The site on this target poses a mixed chemical problem. Strands offer greasy patches built from isoleucine, leucine and phenylalanine, but acidic side chains surround them, and a lysine sits at one edge. A binder must cover the greasy parts without burying charge unpaired or crowding the strands.

The target is a zinc-ribbon domain-containing protein from an unclassified Candidatus Bathyarchaeota, possibly shown as one domain only. The binder is a nanobody, numbered sequentially along its chain. Everything here is computed: structures come from a prediction model, and its interface score, not a laboratory assay, decides each outcome. Each mutant was built on the best design so far and replaced it only if predicted binding improved.

Target sequence: MSEKHSKSIPTQKLTGMQVVNSKGAIIGIVKDLAINPTNREVFLLIETKEGGNIEISLTDVSSIEDVILLAKSESEPPTPPLSTQTTTATIACSTCGSSLPAHAKFCAKCGSHLK

Starting binder sequence: EVQLQASGGGLVQAGGSLRLSCAASGRTFSTFGIAWFRQAPGKEREFVTAINEILDSTSYTDSVKGRFTISRDNAKNTVYLEMNSLKPEDTAVYYCATGDRYSRSGVRLPNYYDYWGQGTQVTVSS

Predicted structure:
Amino acid sequence: MSEKHSKSIPTQKLTGMQVVNSKGAIIGIVKDLAINPTNREVFLLIETKEGGNIEISLTDVSSIEDVILLAKSESEPPTPPLSTQTTTATIACSTCGSSLPAHAKFCAKCGSHLK
Amino acid sequence: EVQLQASGGGLVQAGGSLRLSCAASGRTFSTFGIAWFRQAPGKEREFVTAINEILDSTSYTDSVKGRFTISRDNAKNTVYLEMNSLKPEDTAVYYCATGDRYSRSGVRLPNYYDYWGQGTQVTVSS
């Protein structure tokens, strides 16, 4: 059930898709992908309904189906993060984003000193 | 190009309230989020709060939760920061900032904001 692995989506499928926020409002249409060459973060380049362009990080996308749904963020009331993630067996490298054992001193992928 | 004007700072006694305003001018104000940062003397600029209509989100640093409220008036292209129960530790220059790039991982990072207002001084005396 939760064993399904991720599937890739070609950029041609993304182009032209509507982007909708968590309240159901149409934000705009995907025109392209943009990549920050420094940290390799990937953004959707979106033409808004007003005709301007914005970039929204893929990490802020909740799902990609018939439309692209943006993730809901904390709005009210502020709850403590349910993220007991520091108790998980893995941590993310702050430099490259690789998943590492929680006790790792160095990133196995990029070699950054973790602590 | 976006211009931001922060206002509403001043001197207030501990326990008091202030409302800061960040008025945006320019052509992209309907499509961006606004964040407040503050910088106390001798300290680094720190994230306070942000509102993003596109992501339908608000966020607050822990030390201001329950005391500060961010809001947006789209008709006036203005973001407000209602500061209640002020403490001497809230003394700082407050800056508002915005940009055309949105990322949850970047919302608290000054480097993700391209446009900055002049700061407004908030001083909380005991």

### Mutant 1: Ile54 to Thr, Leu55 to Phe, Tyr102 to Lys

Together, these three edits were computed to be strongly unfavorable, so the starting design stayed. In it, binder Ile54 (CDR2) packed against target Ile27, Ile54 and Ile56, Leu55 touched Asp60, and Tyr102 (CDR3) covered Ile54 and Ile56. The mutant had no reliably modelled pose. Polar Thr54 and charged Lys102 probably suited the isoleucines poorly, but the edits were not separated.

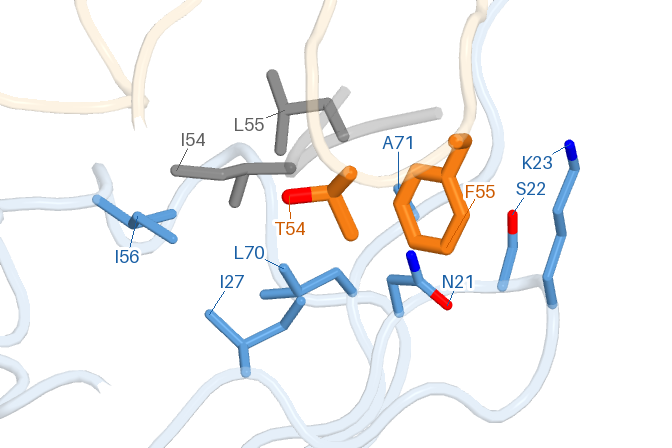
Binder edits Leu55 to Phe and Ile54 to Thr, laid onto the earlier pose, near target Ile27, Ile56 and Leu70; old side chains are gray, new ones orange and target residues blue. Dashes in these pictures mark polar contacts in a single prediction; some don't hold up in repeat predictions, and the text doesn't count them.

### Mutant 2: Ile54 to Thr, Asp100 to Leu, Ser103 to Tyr

Predicted binding was reduced, and the mutant was set aside. Before the edits, Ile54 sat on the target isoleucines, Asp100 (CDR3) paired backbone to backbone with target Glu55, and Ser103 hydrogen-bonded to Glu41. No new contacts could be read with confidence. Losing greasy surface at position 54 may have contributed, though any of the three edits could be responsible.

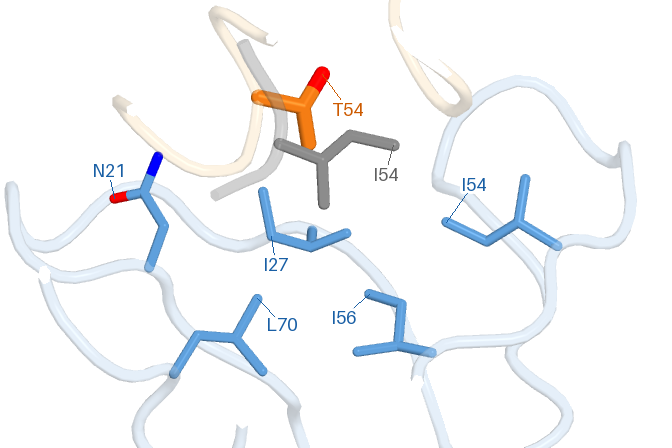
Binder edit Ile54 to Thr, laid onto the earlier pose, with target Ile27, Ile54, Ile56 and Leu70.

### Mutant 3: Arg104 to Tyr

This single CDR3 edit left predicted binding about unchanged, so the best design so far was kept. Arg104 had formed a salt bridge with target Asp60 and a hydrogen bond to the backbone of Thr59. Tyr104 gave those up, kept its own backbone's hydrogen bond to Asp60, and packed against Ser73 and Glu74. The new contacts plausibly offset the lost charge pairing.

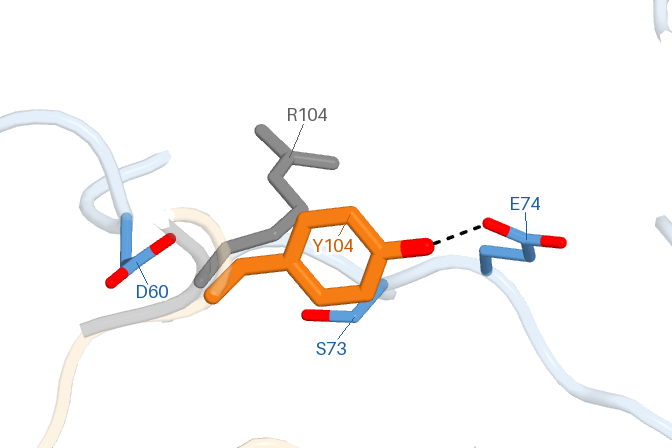
Binder edit Arg104 to Tyr, with the old binder laid onto the new pose, near target Asp60, Ser73 and Glu74.

### Mutant 4: Ser103 to Tyr

Tested alone, this edit was computed to be unfavorable and was not carried forward. Ser103, in CDR3, had hydrogen-bonded to target Glu41. The model gave no dependable placement for Tyr103. Since tyrosine also carries a hydroxyl, its much greater size is the likelier difficulty.

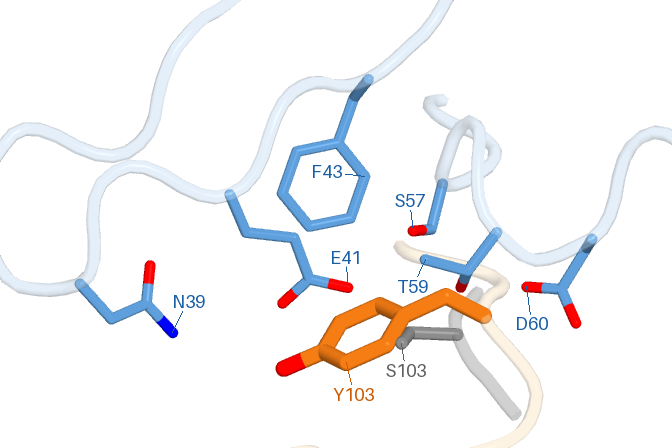
Binder edit Ser103 to Tyr, laid onto the earlier pose, near target Glu41, Phe43, Ser57 and Asp60.

### Mutant 5: Leu55 to Phe

Predicted binding was improved, and this mutant became the best design so far. Leu55, in CDR2, had touched only target Asp60; Phe55 reached Ile56, Asp60 and Ser73. The broader aromatic surface probably helped, even though some neighboring contacts disappeared, including the Ser103 hydrogen bond to Glu41.

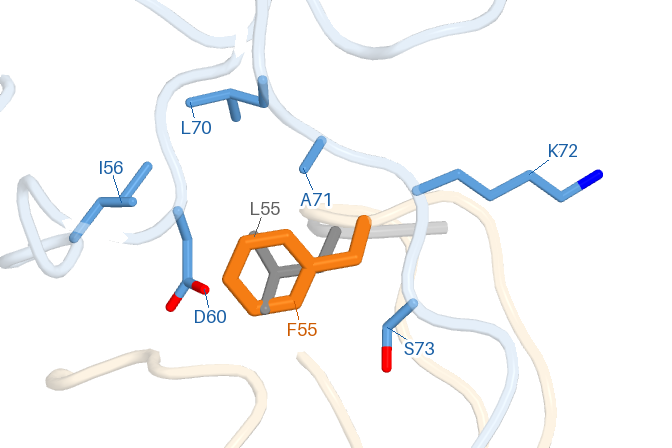
Binder edit Leu55 to Phe, near target Ile56, Asp60, Leu70 and Ser73.

### Mutant 6: Asp100 to Lys

This edit was computed to be favorable and was carried forward, joining Phe55. Both Asp100 and Lys100 paired backbone to backbone with target Glu55, and the lysine side chain gained no listed contact. Swapping negative charge for positive near an acidic strand is a plausible reason. Elsewhere, binder Phe32 gained packing on Ile27, and Asp56 a salt bridge with Lys72.

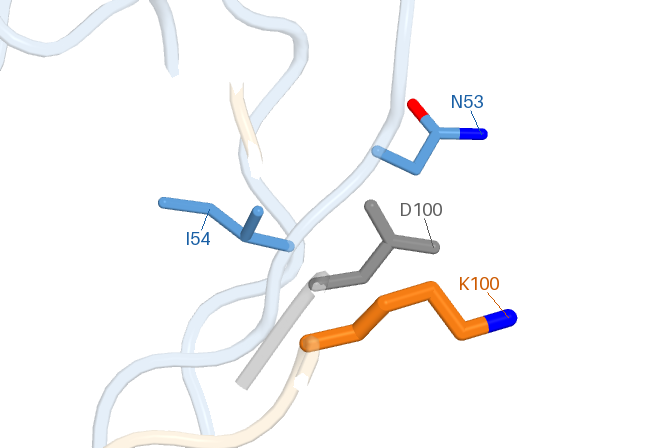
Binder edit Asp100 to Lys, near target Asn53 and Ile54.

### Mutant 7: Phe32 to Tyr, Asp56 to Glu, Arg101 to Ser

The combination reduced predicted binding, leaving the best design so far in place. Tyr32 (CDR1) kept the packing on target Ile27, Thr48 and Ile54 and added a hydrogen bond to Glu50. Glu56 (CDR2), however, lost the salt bridges Asp56 had made with Lys23 and Lys72, and Ser101 (CDR3) lost Arg101's packing on Phe43. Lost charge pairing may have mattered, but no edit was isolated.

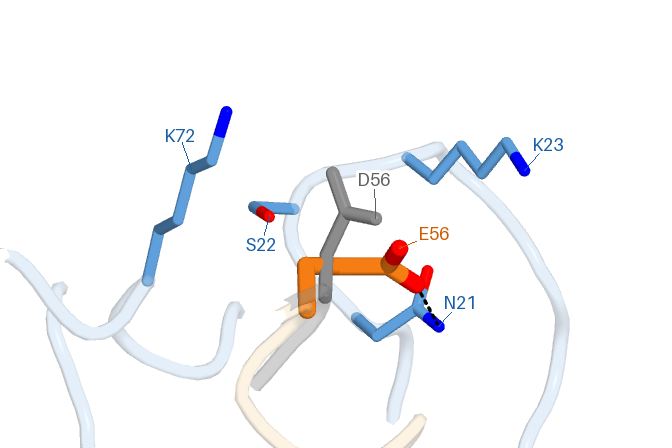
Binder edit Asp56 to Glu, near target Asn21, Ser22, Lys23 and Lys72.

### Mutant 8: Arg104 to Tyr

On the updated background, predicted binding was again about unchanged, and arginine was retained. Its salt bridge with target Asp60 vanished, while Tyr104 touched Ser73, Glu76 and Pro77 and hydrogen-bonded to the backbone of Ser75. The pose also shifted. As before, new contacts seem to have roughly balanced the lost ones.

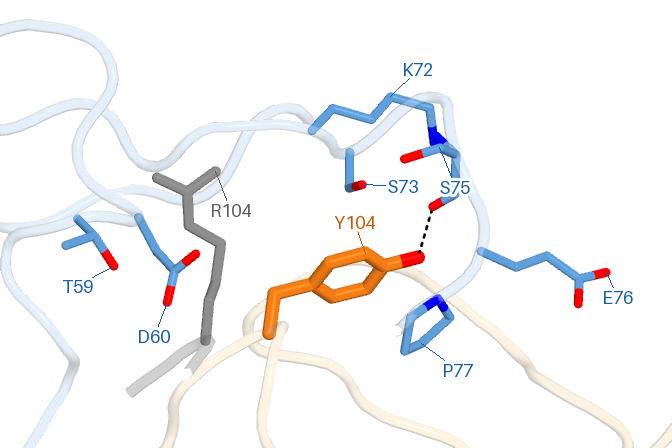
Binder edit Arg104 to Tyr, near target Asp60, Ser73, Ser75, Glu76 and Pro77.

### Mutant 9: Phe29 to Ser, Phe32 to Tyr, Gly106 to Arg

Predicted binding was about unchanged, so these edits were not kept. In CDR1, Phe29 had only grazed target Glu50, and Ser29 made similarly slight contacts. Tyr32 traded packing on Ile27 for hydrogen bonds to Thr48 and Glu50. In CDR3, Arg106 gained a salt bridge with Glu41, where Gly106 had no steady contact. Losses elsewhere, including Asp56's salt bridge with Lys72, may have offset these gains.

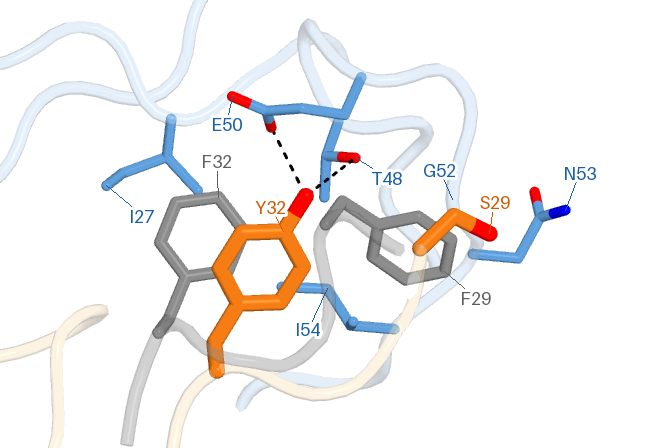
Binder edits Phe32 to Tyr and Phe29 to Ser, near target Ile27, Thr48, Glu50 and Ile54.

### Mutant 10: Thr28 to Ala, Ser59 to Gly, Lys100 to Val

These edits were computed to be strongly unfavorable, and the best design so far stood. Thr28 (CDR1) and Ser59 (CDR2) had made only slight contacts with target Glu50 and Glu76, while Lys100 paired through its backbone with Glu55. The mutant's pose could not be trusted. Removing the positive charge at position 100 may have hurt, but the other two edits cannot be excluded.

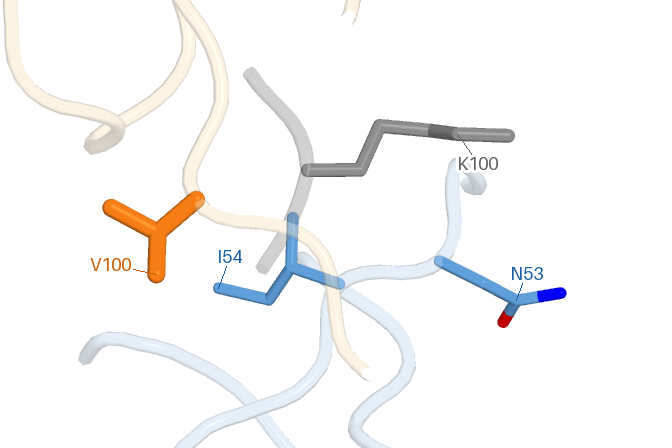
Binder edit Lys100 to Val, laid onto the earlier pose, near target Asn53 and Ile54.

### Mutant 11: Phe55 to Leu

This reversal, tested with Lys100 present, reduced predicted binding; phenylalanine stayed. Phe55 had packed against target Ile56, Asp60 and Ser73 and paired with Ser73 through its backbone. Leu55 kept only Asp60. Ser103 regained its hydrogen bond to Glu41, but that did not rescue the mutant. The smaller greasy surface is a likely reason.

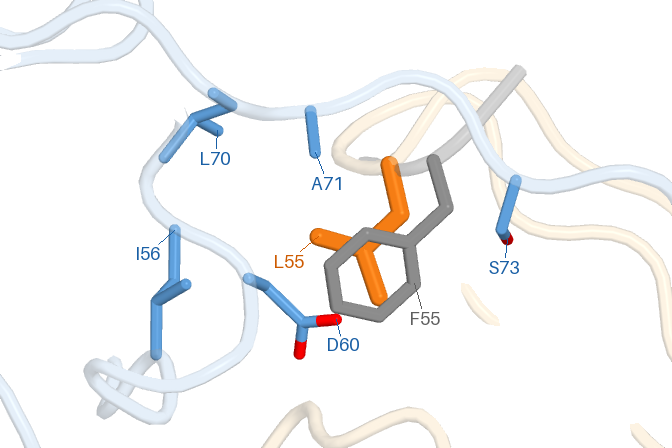
Binder edit Phe55 to Leu, near target Ile56, Asp60, Leu70 and Ser73.

### Mutant 12: Phe55 to Trp

The larger aromatic was computed to be unfavorable here and was dropped. Trp55 still touched target Asp60 and Ser73, but lost Ile56 and the backbone pairing with Ser73. Asp56's salt bridge with Lys72 disappeared too. Tryptophan's extra bulk probably fitted this spot less well.

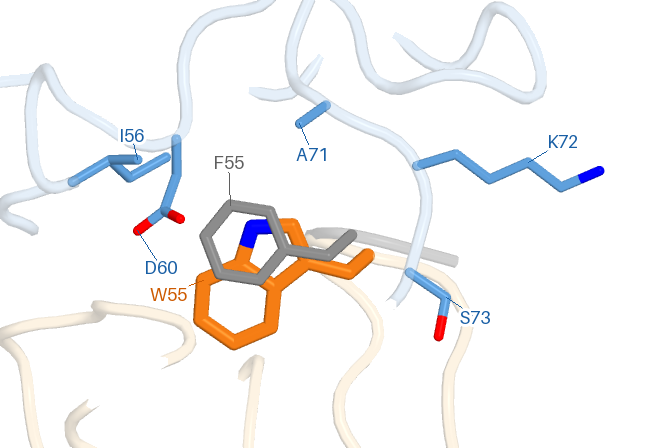
Binder edit Phe55 to Trp, near target Ile56, Asp60, Lys72 and Ser73.

### Mutant 13: Ser30 to Asp, Ser59 to Glu, Ser103 to Leu

Predicted binding was reduced, and none of the edits was kept. Asp30 (CDR1) gained a hydrogen bond to the backbone of target Asn53, Glu59 (CDR2) made no steady contact, and Leu103 (CDR3) packed on Ser57. The pose shifted, and Phe32 lost Ile27. Two added negative charges may have suited this acidic surface poorly, though the bulkier residue at 103 is also a suspect.

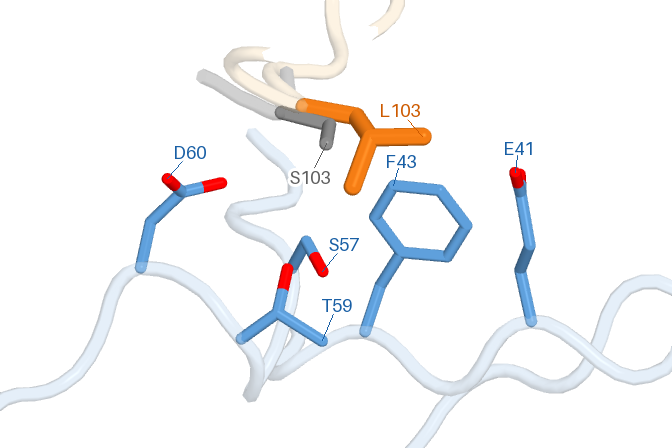
Binder edit Ser103 to Leu, with the old binder laid onto the new pose, near target Glu41, Phe43, Ser57 and Asp60.

### Mutant 14: Thr28 to Asn, Phe29 to Trp, Arg104 to His

This trio was computed to be unfavorable, so the best design so far remained. Asn28 and Trp29, both in CDR1, gained no firm contact. His104 lost the salt bridge with target Asp60 but hydrogen-bonded to it and packed on Asp60, Ser73 and Glu74. The contacts do not clearly explain the drop.

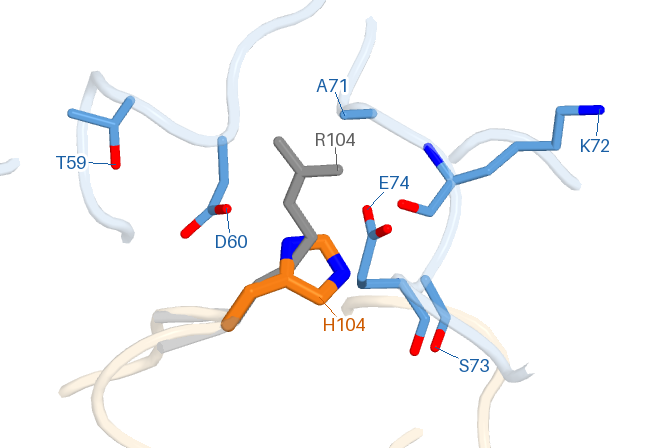
Binder edit Arg104 to His, near target Asp60, Ser73 and Glu74.

### Mutant 15: Phe29 to Gln, Glu53 to Trp, Arg104 to Tyr

Predicted binding was strongly improved, and all three edits were carried forward. Gln29 (CDR1) packed against target Gly52, and Tyr104 hydrogen-bonded to Glu74. Trp53 (CDR2) had no steady contact, while Glu53's backbone hydrogen bond to Asn21 passed to Ile54. The pose shifted, and Phe32 lost its packing. Arg104 to Tyr alone had changed little, so the gain probably needed the other edits; removing Glu53's negative charge may have helped.

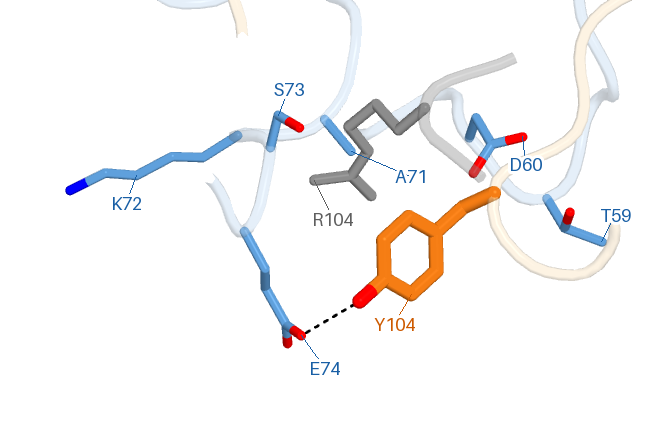
Binder edit Arg104 to Tyr, near target Asp60, Ser73 and Glu74.

### Mutant 16: Ile54 to Tyr

This edit reduced predicted binding, and isoleucine was kept. Tyr54 packed on target Ile27, Thr48 and Ile54 and hydrogen-bonded to Glu50, so its own contacts looked richer. Yet Arg101 lost its salt bridge with Glu55, Asp56 its hydrogen bond to Asn21, and Tyr102 its packing on Ile56. The larger side chain may have cost more around it than it gained.

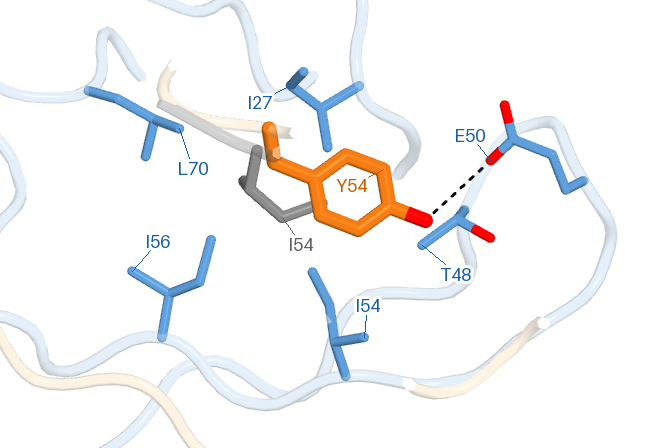
Binder edit Ile54 to Tyr, near target Ile27, Thr48, Glu50 and Ile54.

### The final design

The overall best was mutant 15, which combined Phe29 to Gln, Glu53 to Trp, Leu55 to Phe, Asp100 to Lys and Arg104 to Tyr. Its predicted binding was strongly improved over the starting design, with a confidently modelled interface.

Final binder sequence: EVQLQASGGGLVQAGGSLRLSCAASGRTQSTFGIAWFRQAPGKEREFVTAINWIFDSTSYTDSVKGRFTISRDNAKNTVYLEMNSLKPEDTAVYYCATGKRYSYSGVRLPNYYDYWGQGTQVTVSS

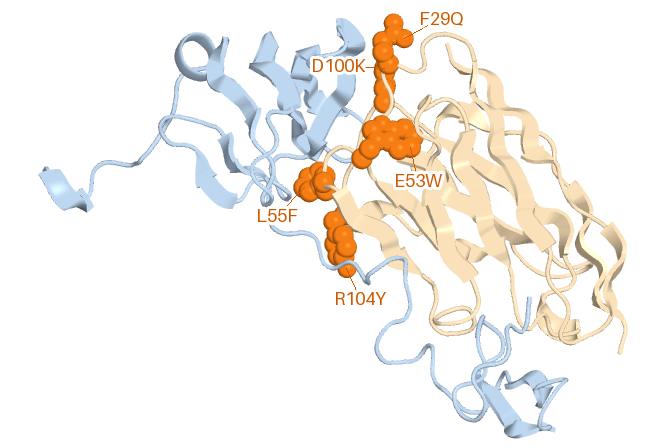
The whole final complex, with the target in pale blue, the binder in pale orange and the side chains that differ from the start as orange spheres.

### What this target wants from a binder

The predictions favored a greasy CDR2 core. At position 54, isoleucine suited the target's isoleucines; tyrosine was worse alone, and threonine appeared only in losing combinations. At 55, phenylalanine outperformed both leucine and tryptophan, pointing to an aromatic of moderate size.

In CDR3, lysine was favored over aspartate at 100, beside target Glu55, while leucine and valine failed only in company. Position 103 seemed to want a small residue: tyrosine failed alone, leucine in a combination. Its hydrogen bond to Glu41 came and went without tracking the outcome. Position 104 accepted arginine or tyrosine about equally when tested singly.

Some lessons are looser. Asp56, near Lys23, and Arg101, against Phe43 and Glu55, look worth keeping, but were changed only together. Gln29 and Trp53 belonged to the strongest improvement, and their separate shares are unknown. Overall, the predictions favored avoiding bulk at 103, oversized side chains at 54 and 55, and, more tentatively, extra negative charge facing this acidic surface.